# Fitting a helical minibinder to a Klebsiella efflux protein

The target is a putative outer membrane efflux protein from Klebsiella, possibly just one domain of it. The site spans two helical stretches, one near each end of the chain, and the adjoining loops.

Target sequence: MLNIDQVAHDTAAAVVQVQGYQKLVDIAKAQVNSLKQIGDLIRQRNDAGASSLSDVVQTDTRVEGAQSTLLQYQAALQRWKATLATYIGIGRH

Starting binder, a 64-residue minibinder with three helices: MSLEEAKERAIEALRALREKRRSSGKATPESEEAFEIKEKAVRKVEDKETVELALEKVEKALAQ

Co-folded model of the target and the binder:
């Protein structure tokens, strides 16, 4: 059970978390885009016989991992946004 | 509505809630500090969805 003073202090901390996860989401989006560009190049080389199927699979796996990380950061961001909004609106329940 | 419009409305609603608490005799130094921190938090948020959700919750509190 949170009193109004505890909710106010937790509100400030929640702002920091939202800001932090927003930066992580931005970084993760850039990583996904970079790996997709690399994957497109590797696929073009494979179509031309200049890279292996194993290279294509490895690149696809790295894109999938980056996408999973992005989703994790997006989920954490959404949880902190909801928590922050609750704290601003006079706490839980 | 724009992010800035949402912020203005959320701050106005917080100020109304603060005044309601003052006029009912329930204001404390702690609750006054809490409202200042909440207003500061609204100003720092750069996501419209979060501000709109906060506005909705403050408006609910105001109606009670």

Nothing here is measured in a lab: structures and outcomes alike are computer predictions.

At the start, the binder's Leu14, Lys38, Ala41, Val42, Ala54 and Val58 gather around the target's Ile88. Binder Ile37 rests on target Ala8 and Thr11, and binder Asp47 forms a salt bridge with target Lys81. Each candidate is made from and compared with the best design so far, called the reference. Edits always refer to the binder.

## Helix 3 and the start of helix 2

The first candidate carries A54L, and predicted binding is essentially unchanged. Leucine keeps alanine's contacts with the target's Ala85 and Ile88 and also reaches Leu84. Elsewhere the binder gains contacts with target Gln19 and Lys81, but its Val42, Thr50 and Lys57 each lose one. The extra bulk seems to redistribute the packing, and the edit is not kept.

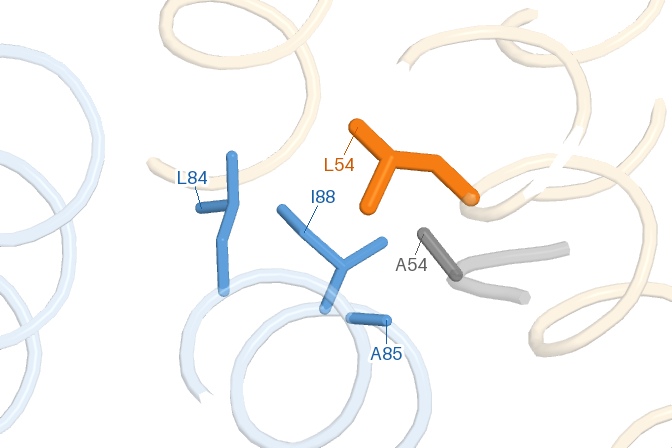
A54L near target Leu84, Ala85 and Ile88, with the old side chain in gray, the new one in orange and target residues in blue. Here and below, any dashes link polar atoms that lie close in one sampled model; only those that persist from model to model count as bonds in the text.

With T50D, computed binding stays about level. Threonine lies against the target's Lys81 and Leu84, whereas aspartate forms a salt bridge with Lys81 and gives up Leu84. The new charge pair may only repay the lost nonpolar contact, so Thr50 stays.

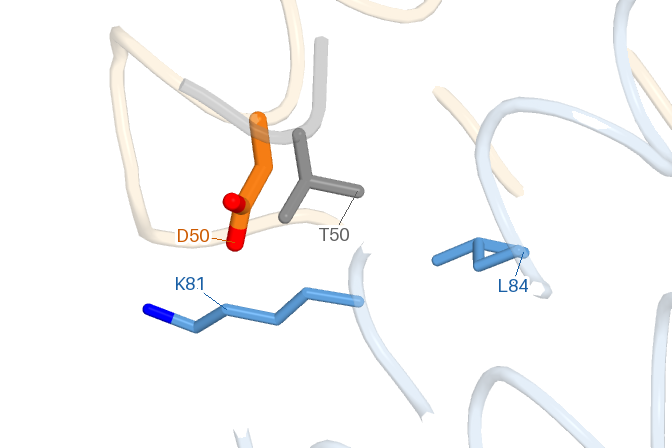
T50D beside target Lys81 and Leu84.

E30D/S31N also leaves the modelled interface about as it was. At the start of helix 2, Glu30 has no lasting contact and Ser31 only grazes the target's Ile4. Their replacements merely brush target Leu2 and, for Asp30, Ile4, as might be expected of short polar groups facing hydrocarbon. Binder Lys57 picks up target Gly89, but the reference stands.

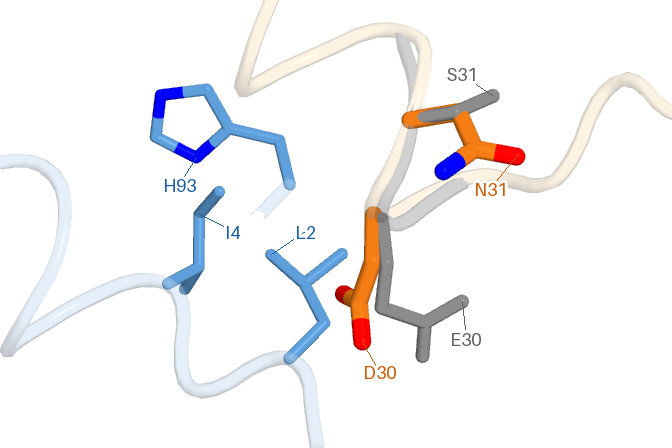
E30D/S31N near target Leu2, Ile4 and His93, with the old binder laid onto the new pose.

## Helix 2 and its neighbours

For R21Q/A34K/I37T/D47I, predicted affinity is much lower. The binder cannot be placed reliably, so only the old contacts offer clues. Threonine offers less nonpolar surface than Ile37 to the target's Ala8 and Thr11, and isoleucine cannot replace Asp47's salt bridge to target Lys81. A34K also puts a charge near target Ile4. Any of these could contribute, and the set is dropped.

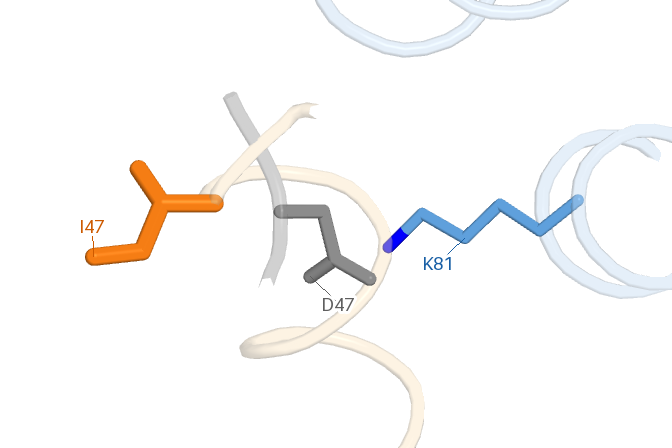
D47I and target Lys81, with the candidate laid onto the reference's pose.

Computed binding goes down with R21A/K38Q, which is also discarded. In the reference, Arg21 has no regular partner on the target, while Lys38 in helix 2 leans on the target's Ile88. Disturbing that contact is one possible cause, but the new pose is uncertain and the two edits cannot be separated.

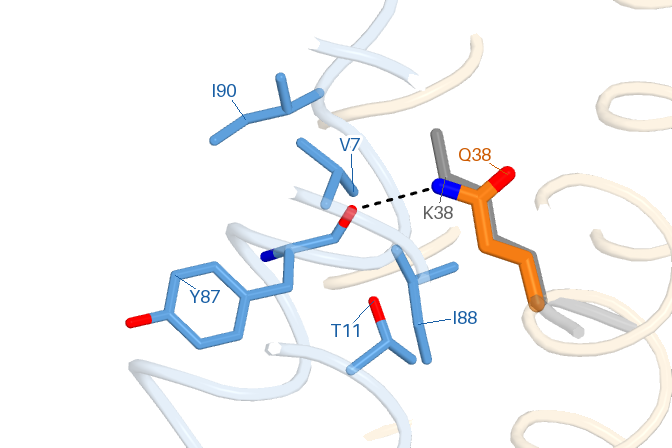
K38Q among target Val7, Thr11, Tyr87, Ile88 and Ile90.

The next candidate is E33K/F35Q, and the modelled interface deteriorates sharply. Neither original helix 2 residue touches the target consistently, and no dependable pose emerges, so contacts do not explain the result. Reversing a charge or removing an aromatic ring might unsettle the binder itself. Neither edit is retained.

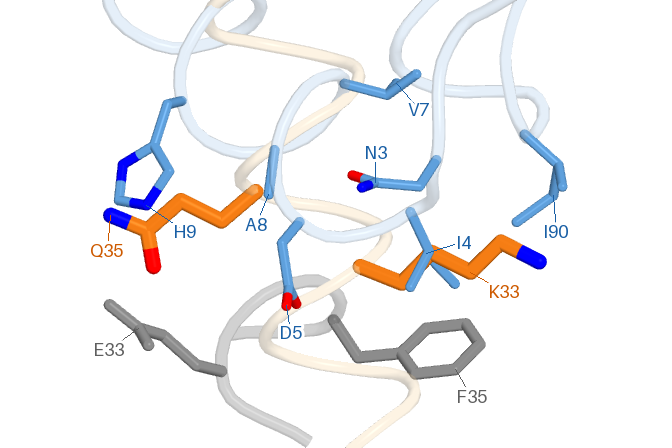
E33K/F35Q near target Ile4, Asp5, Val7, Ala8 and Ile90, with the candidate laid onto the reference's pose.

Under E30H/F35Y/K38Y/K57R, predicted binding is greatly reduced, and the binder's position is again unresolved. Two edits alter existing contacts: Lys38 with the target's Ile88, and Lys57 with its Ala85 and Thr86. A rigid tyrosine ring may fit poorly where flexible Lys38 lay, though the other edits could be responsible. The starting design remains the reference.

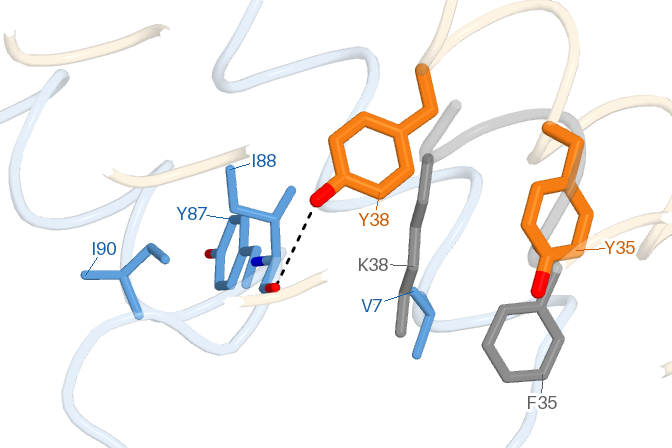
K38Y and F35Y near target Val7, Tyr87, Ile88 and Ile90.

## Helices 1 and 2

With L17Y, computed binding goes up. Leu17 in helix 1 makes no sustained target contact, but the longer tyrosine reaches the target's Ile90, in the loop after its C-terminal helical stretch. Binder Ala61 now meets Ile90 too, and binder Lys38 hydrogen-bonds to the backbone of target Tyr87 and Gly89. The ring plausibly covers a hydrophobic side chain and helps seat the loop. This candidate becomes the reference.

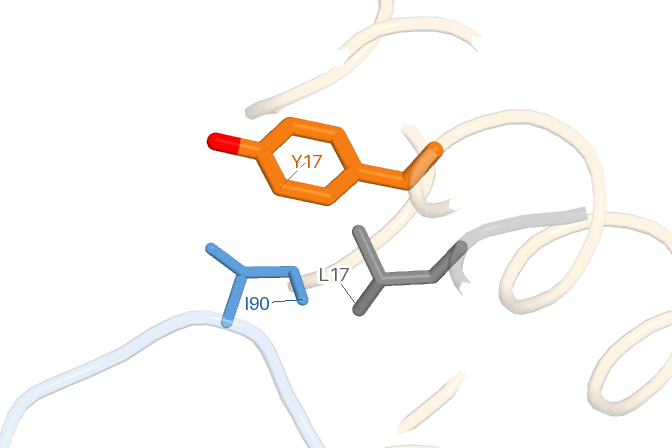
L17Y beside target Ile90.

Next comes E30L/I37R/A54F/A61L, for which predicted affinity is far lower and no pose can be trusted. In the reference, Ile37 fills a largely nonpolar patch formed by the target's Ile4, Val7, Ala8 and Thr11, an awkward home for charged arginine. The alanines also grow, at position 54 against target Ala85 and Ile88 and at 61 against target Ile90. Buried charge and crowding are both plausible, and the edits are abandoned.

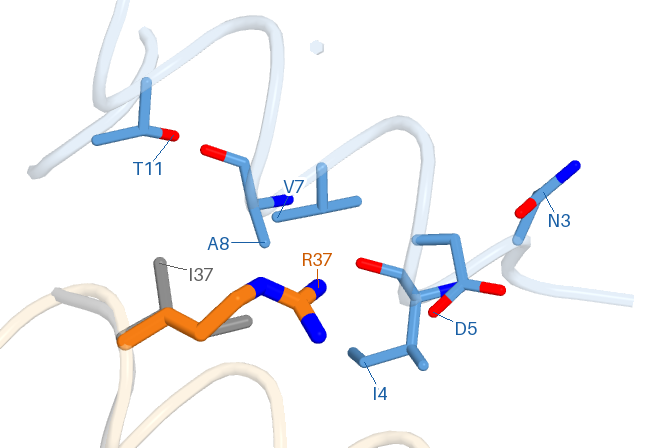
I37R near target Ile4, Val7, Ala8 and Thr11, with the candidate laid onto the reference's pose.

K44R makes no appreciable difference to predicted binding. Lysine at this helix 2 position skims the target's Val15 and Gln19, while arginine settles against Val15, and binder Lys57 gains target Gly89. The swap preserves charge and adds no salt bridge, which may be why it matters so little. Lys44 stays.

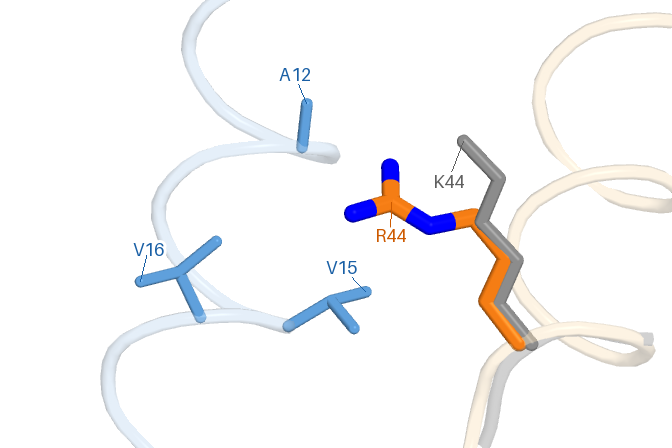
K44R near target Ala12, Val15 and Val16.

The modelled interface improves with A34I. Alanine hardly reaches the target's Leu2 and Ile4, whereas isoleucine sits against both and against target His93. A larger branched hydrocarbon probably fills the space between helix 2 and the two ends of the target chain. The edit joins L17Y in the reference.

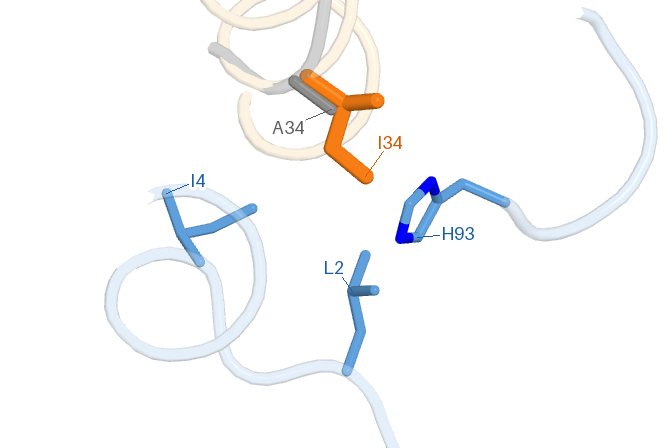
A34I with target Leu2, Ile4 and His93.

## Helix 3 and the flanking loops

On its own, K57Y sends computed binding down. Tyrosine keeps lysine's contacts with the target's Ala85 and Thr86 and adds Gly89, and the backbone of binder Lys44 gains a hydrogen bond to target Gln19. However, binder Phe35 loses target Ile90. These contacts do not clearly account for the decline, and the reference is unchanged.

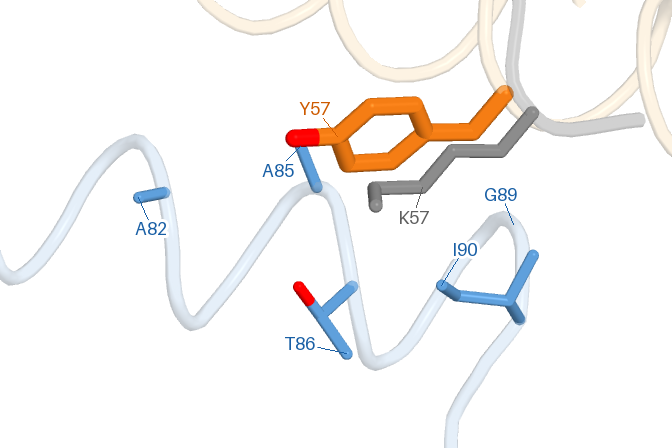
K57Y near target Ala82, Ala85, Thr86, Gly89 and Ile90.

With A10L/K38Q/L53M/K57Y, predicted binding is improved. Leu10 extends from helix 1 to the target's Ile88, which alanine did not reach. Gln38 stays against Ile88 and hydrogen-bonds to the target's Tyr87 backbone, trading the Gly89 bond for one to His93. Met53 lies along target Lys81 and Ala85, where leucine only brushed Ala85, and Tyr57 covers target Ala85, Thr86 and Ile90. Binder Arg21 and Phe35 gain target His93, while binder Phe35 and Val58 lose target Ile90.

All four edits enter the reference, and none can be credited alone. K38Q and K57Y both appeared in candidates with lower predicted affinity, so their value seems to depend on their surroundings.

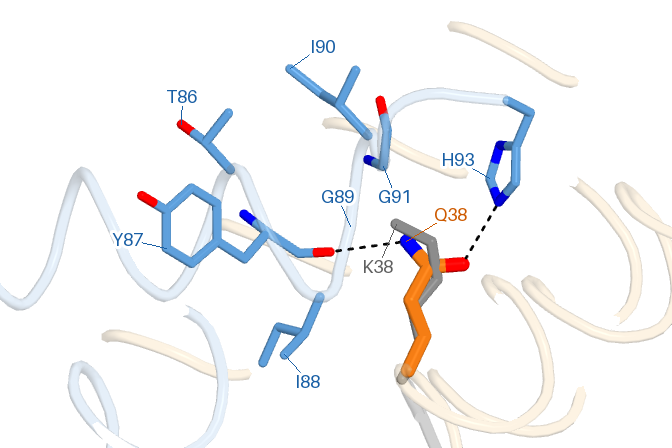
K38Q beside target Tyr87, Ile88, Gly89, Ile90 and His93.

Predicted affinity is much lower for E46L/E49Y, and the binder has no well-defined placement. Glu46, in the loop before helix 3, only grazes the target's Gln19, but Glu49 forms a salt bridge with target Lys81. Losing that bridge, along with two negative charges in this region, is a plausible cause. Both glutamates are kept.

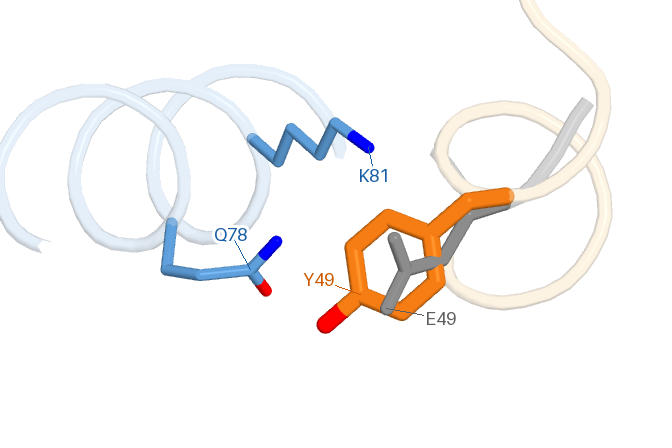
E49Y near target Gln78 and Lys81, with the candidate laid onto the reference's pose.

V58H leaves computed binding roughly where it was. Valine touches the target's Gly89, and histidine touches Ile90 instead. Binder Asp47 and Leu62 gain target Val18 and Ile90 respectively, while binder Arg21 and Val45 lose target His93 and Leu84. The exchanges appear to cancel, and Val58 remains.

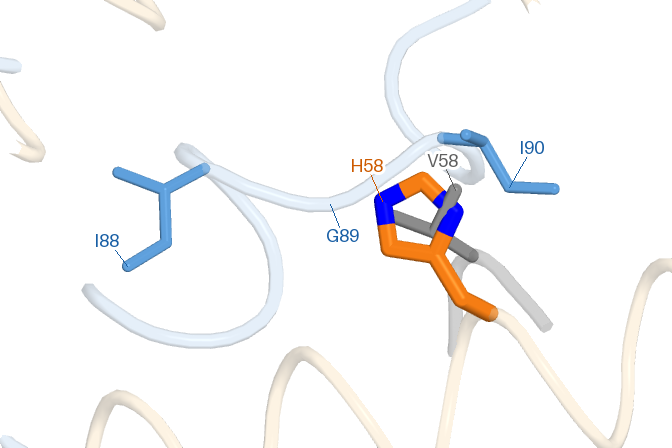
V58H beside target Ile88, Gly89 and Ile90.

## Across the binder's three helices

For E8R/E33A, predicted affinity is higher. Binder position 8, in helix 1, stays clear of the target with either side chain. Position 33 touches target Ile4 both before and after, and binder Arg21 loses target His93, so no new contact explains the gain. Removing a carboxylate beside hydrophobic Ile4 may help, as may the shift in overall charge. The pair is carried forward.

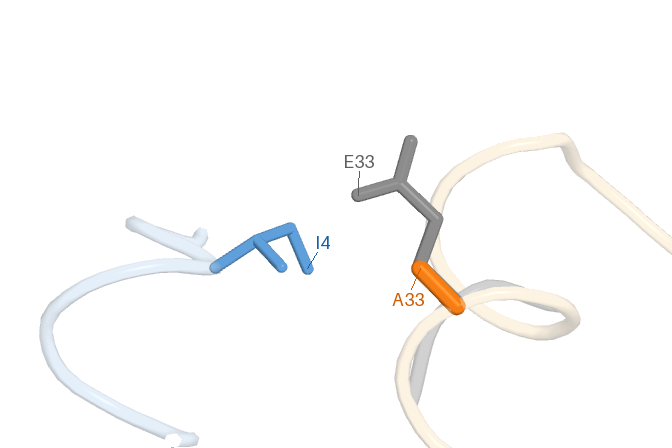
E33A beside target Ile4.

Computed binding goes down steeply with E30N/A41K/K44D/A61R, and no credible pose remains. In the reference, Ala41 sits just short of the target's Thr11, Val15 and Ile88, and Ala61 rests on target Ile90. Long charged side chains may be hard to accommodate in either place. The effects of changing Glu30 by target Ile4 and Lys44 by target Val15 cannot be separated from these. The reference holds.

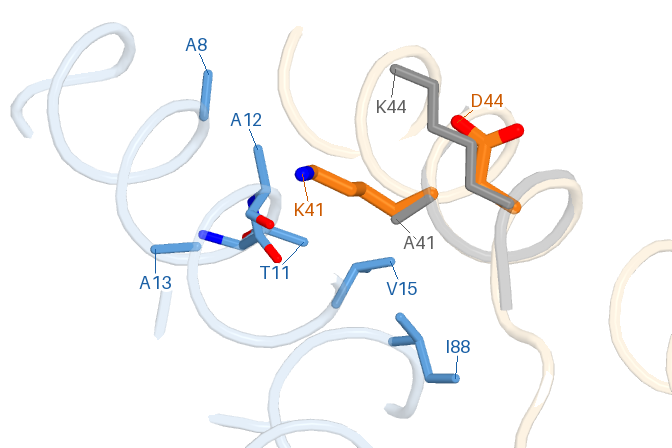
A41K/K44D near target Ala8, Thr11, Val15 and Ile88, with the candidate laid onto the reference's pose.

With Y57V, the modelled interface deteriorates severely, and the binder's placement becomes unreliable. Tyr57 lies across the target's Ala85 and Thr86, as lysine did before it. Valine may be too short to do the same, and its branching is less favorable in a helix. Tyrosine stays.

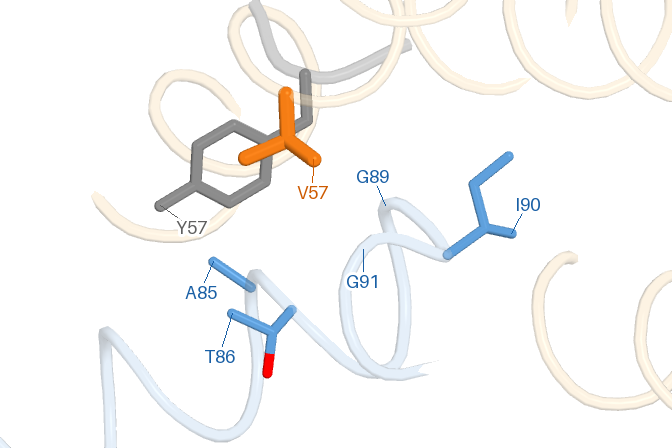
Y57V near target Ala85, Thr86, Gly89, Ile90 and Gly91.

## The whole interface

The best design carries E8R/A10L/L17Y/E33A/A34I/K38Q/L53M/K57Y. Its predicted binding is far better than the starting design's, and its interface is modelled with confidence.

Final binder: MSLEEAKRRLIEALRAYREKRRSSGKATPESEAIFEIQEKAVRKVEDKETVEMALEYVEKALAQ

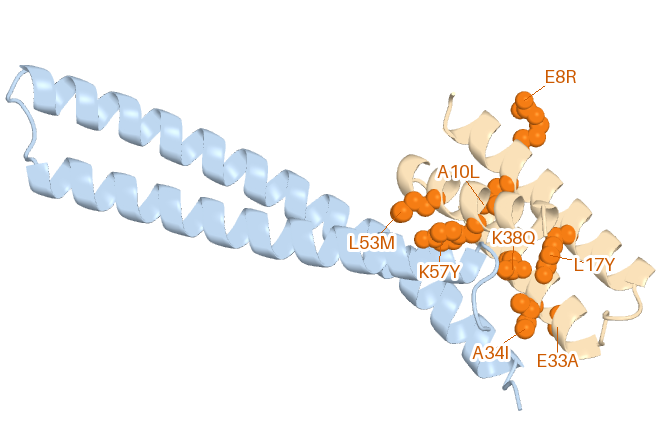
The final complex, with the target in pale blue, the binder in pale orange and side chains that differ from the start as orange spheres.

The predictions favor nonpolar cover for the target's Ile88, supplied by binder Leu10, Val42 and Ala54, and for its Ile90, supplied by binder Tyr17, Val58 and Ala61. Binder Gln38 adds hydrogen bonds to the backbone of target Tyr87 and Gly89. Along helix 2, they favor branched hydrophobic residues: Ile34 against target Ile4 and His93, and Ile37 against target Val7, Ala8 and Thr11. Tyr17 and Ile34 have the clearest support, since each improves computed binding as a single edit.

The target's Ala85 is covered by long side chains at binder positions 53 and 57, though tyrosine at 57 is favored over lysine only as part of a combination. Target Lys81 is paired with acidic binder Asp47 and Glu49, and another acid at position 50 brings no predicted gain.

The predictions argue against shortening binder position 57 to valine. More tentatively, because these edits come in groups, they disfavor removing either acid beside the target's Lys81, making binder position 37 polar, or placing long charged side chains at binder positions 34, 41 and 61.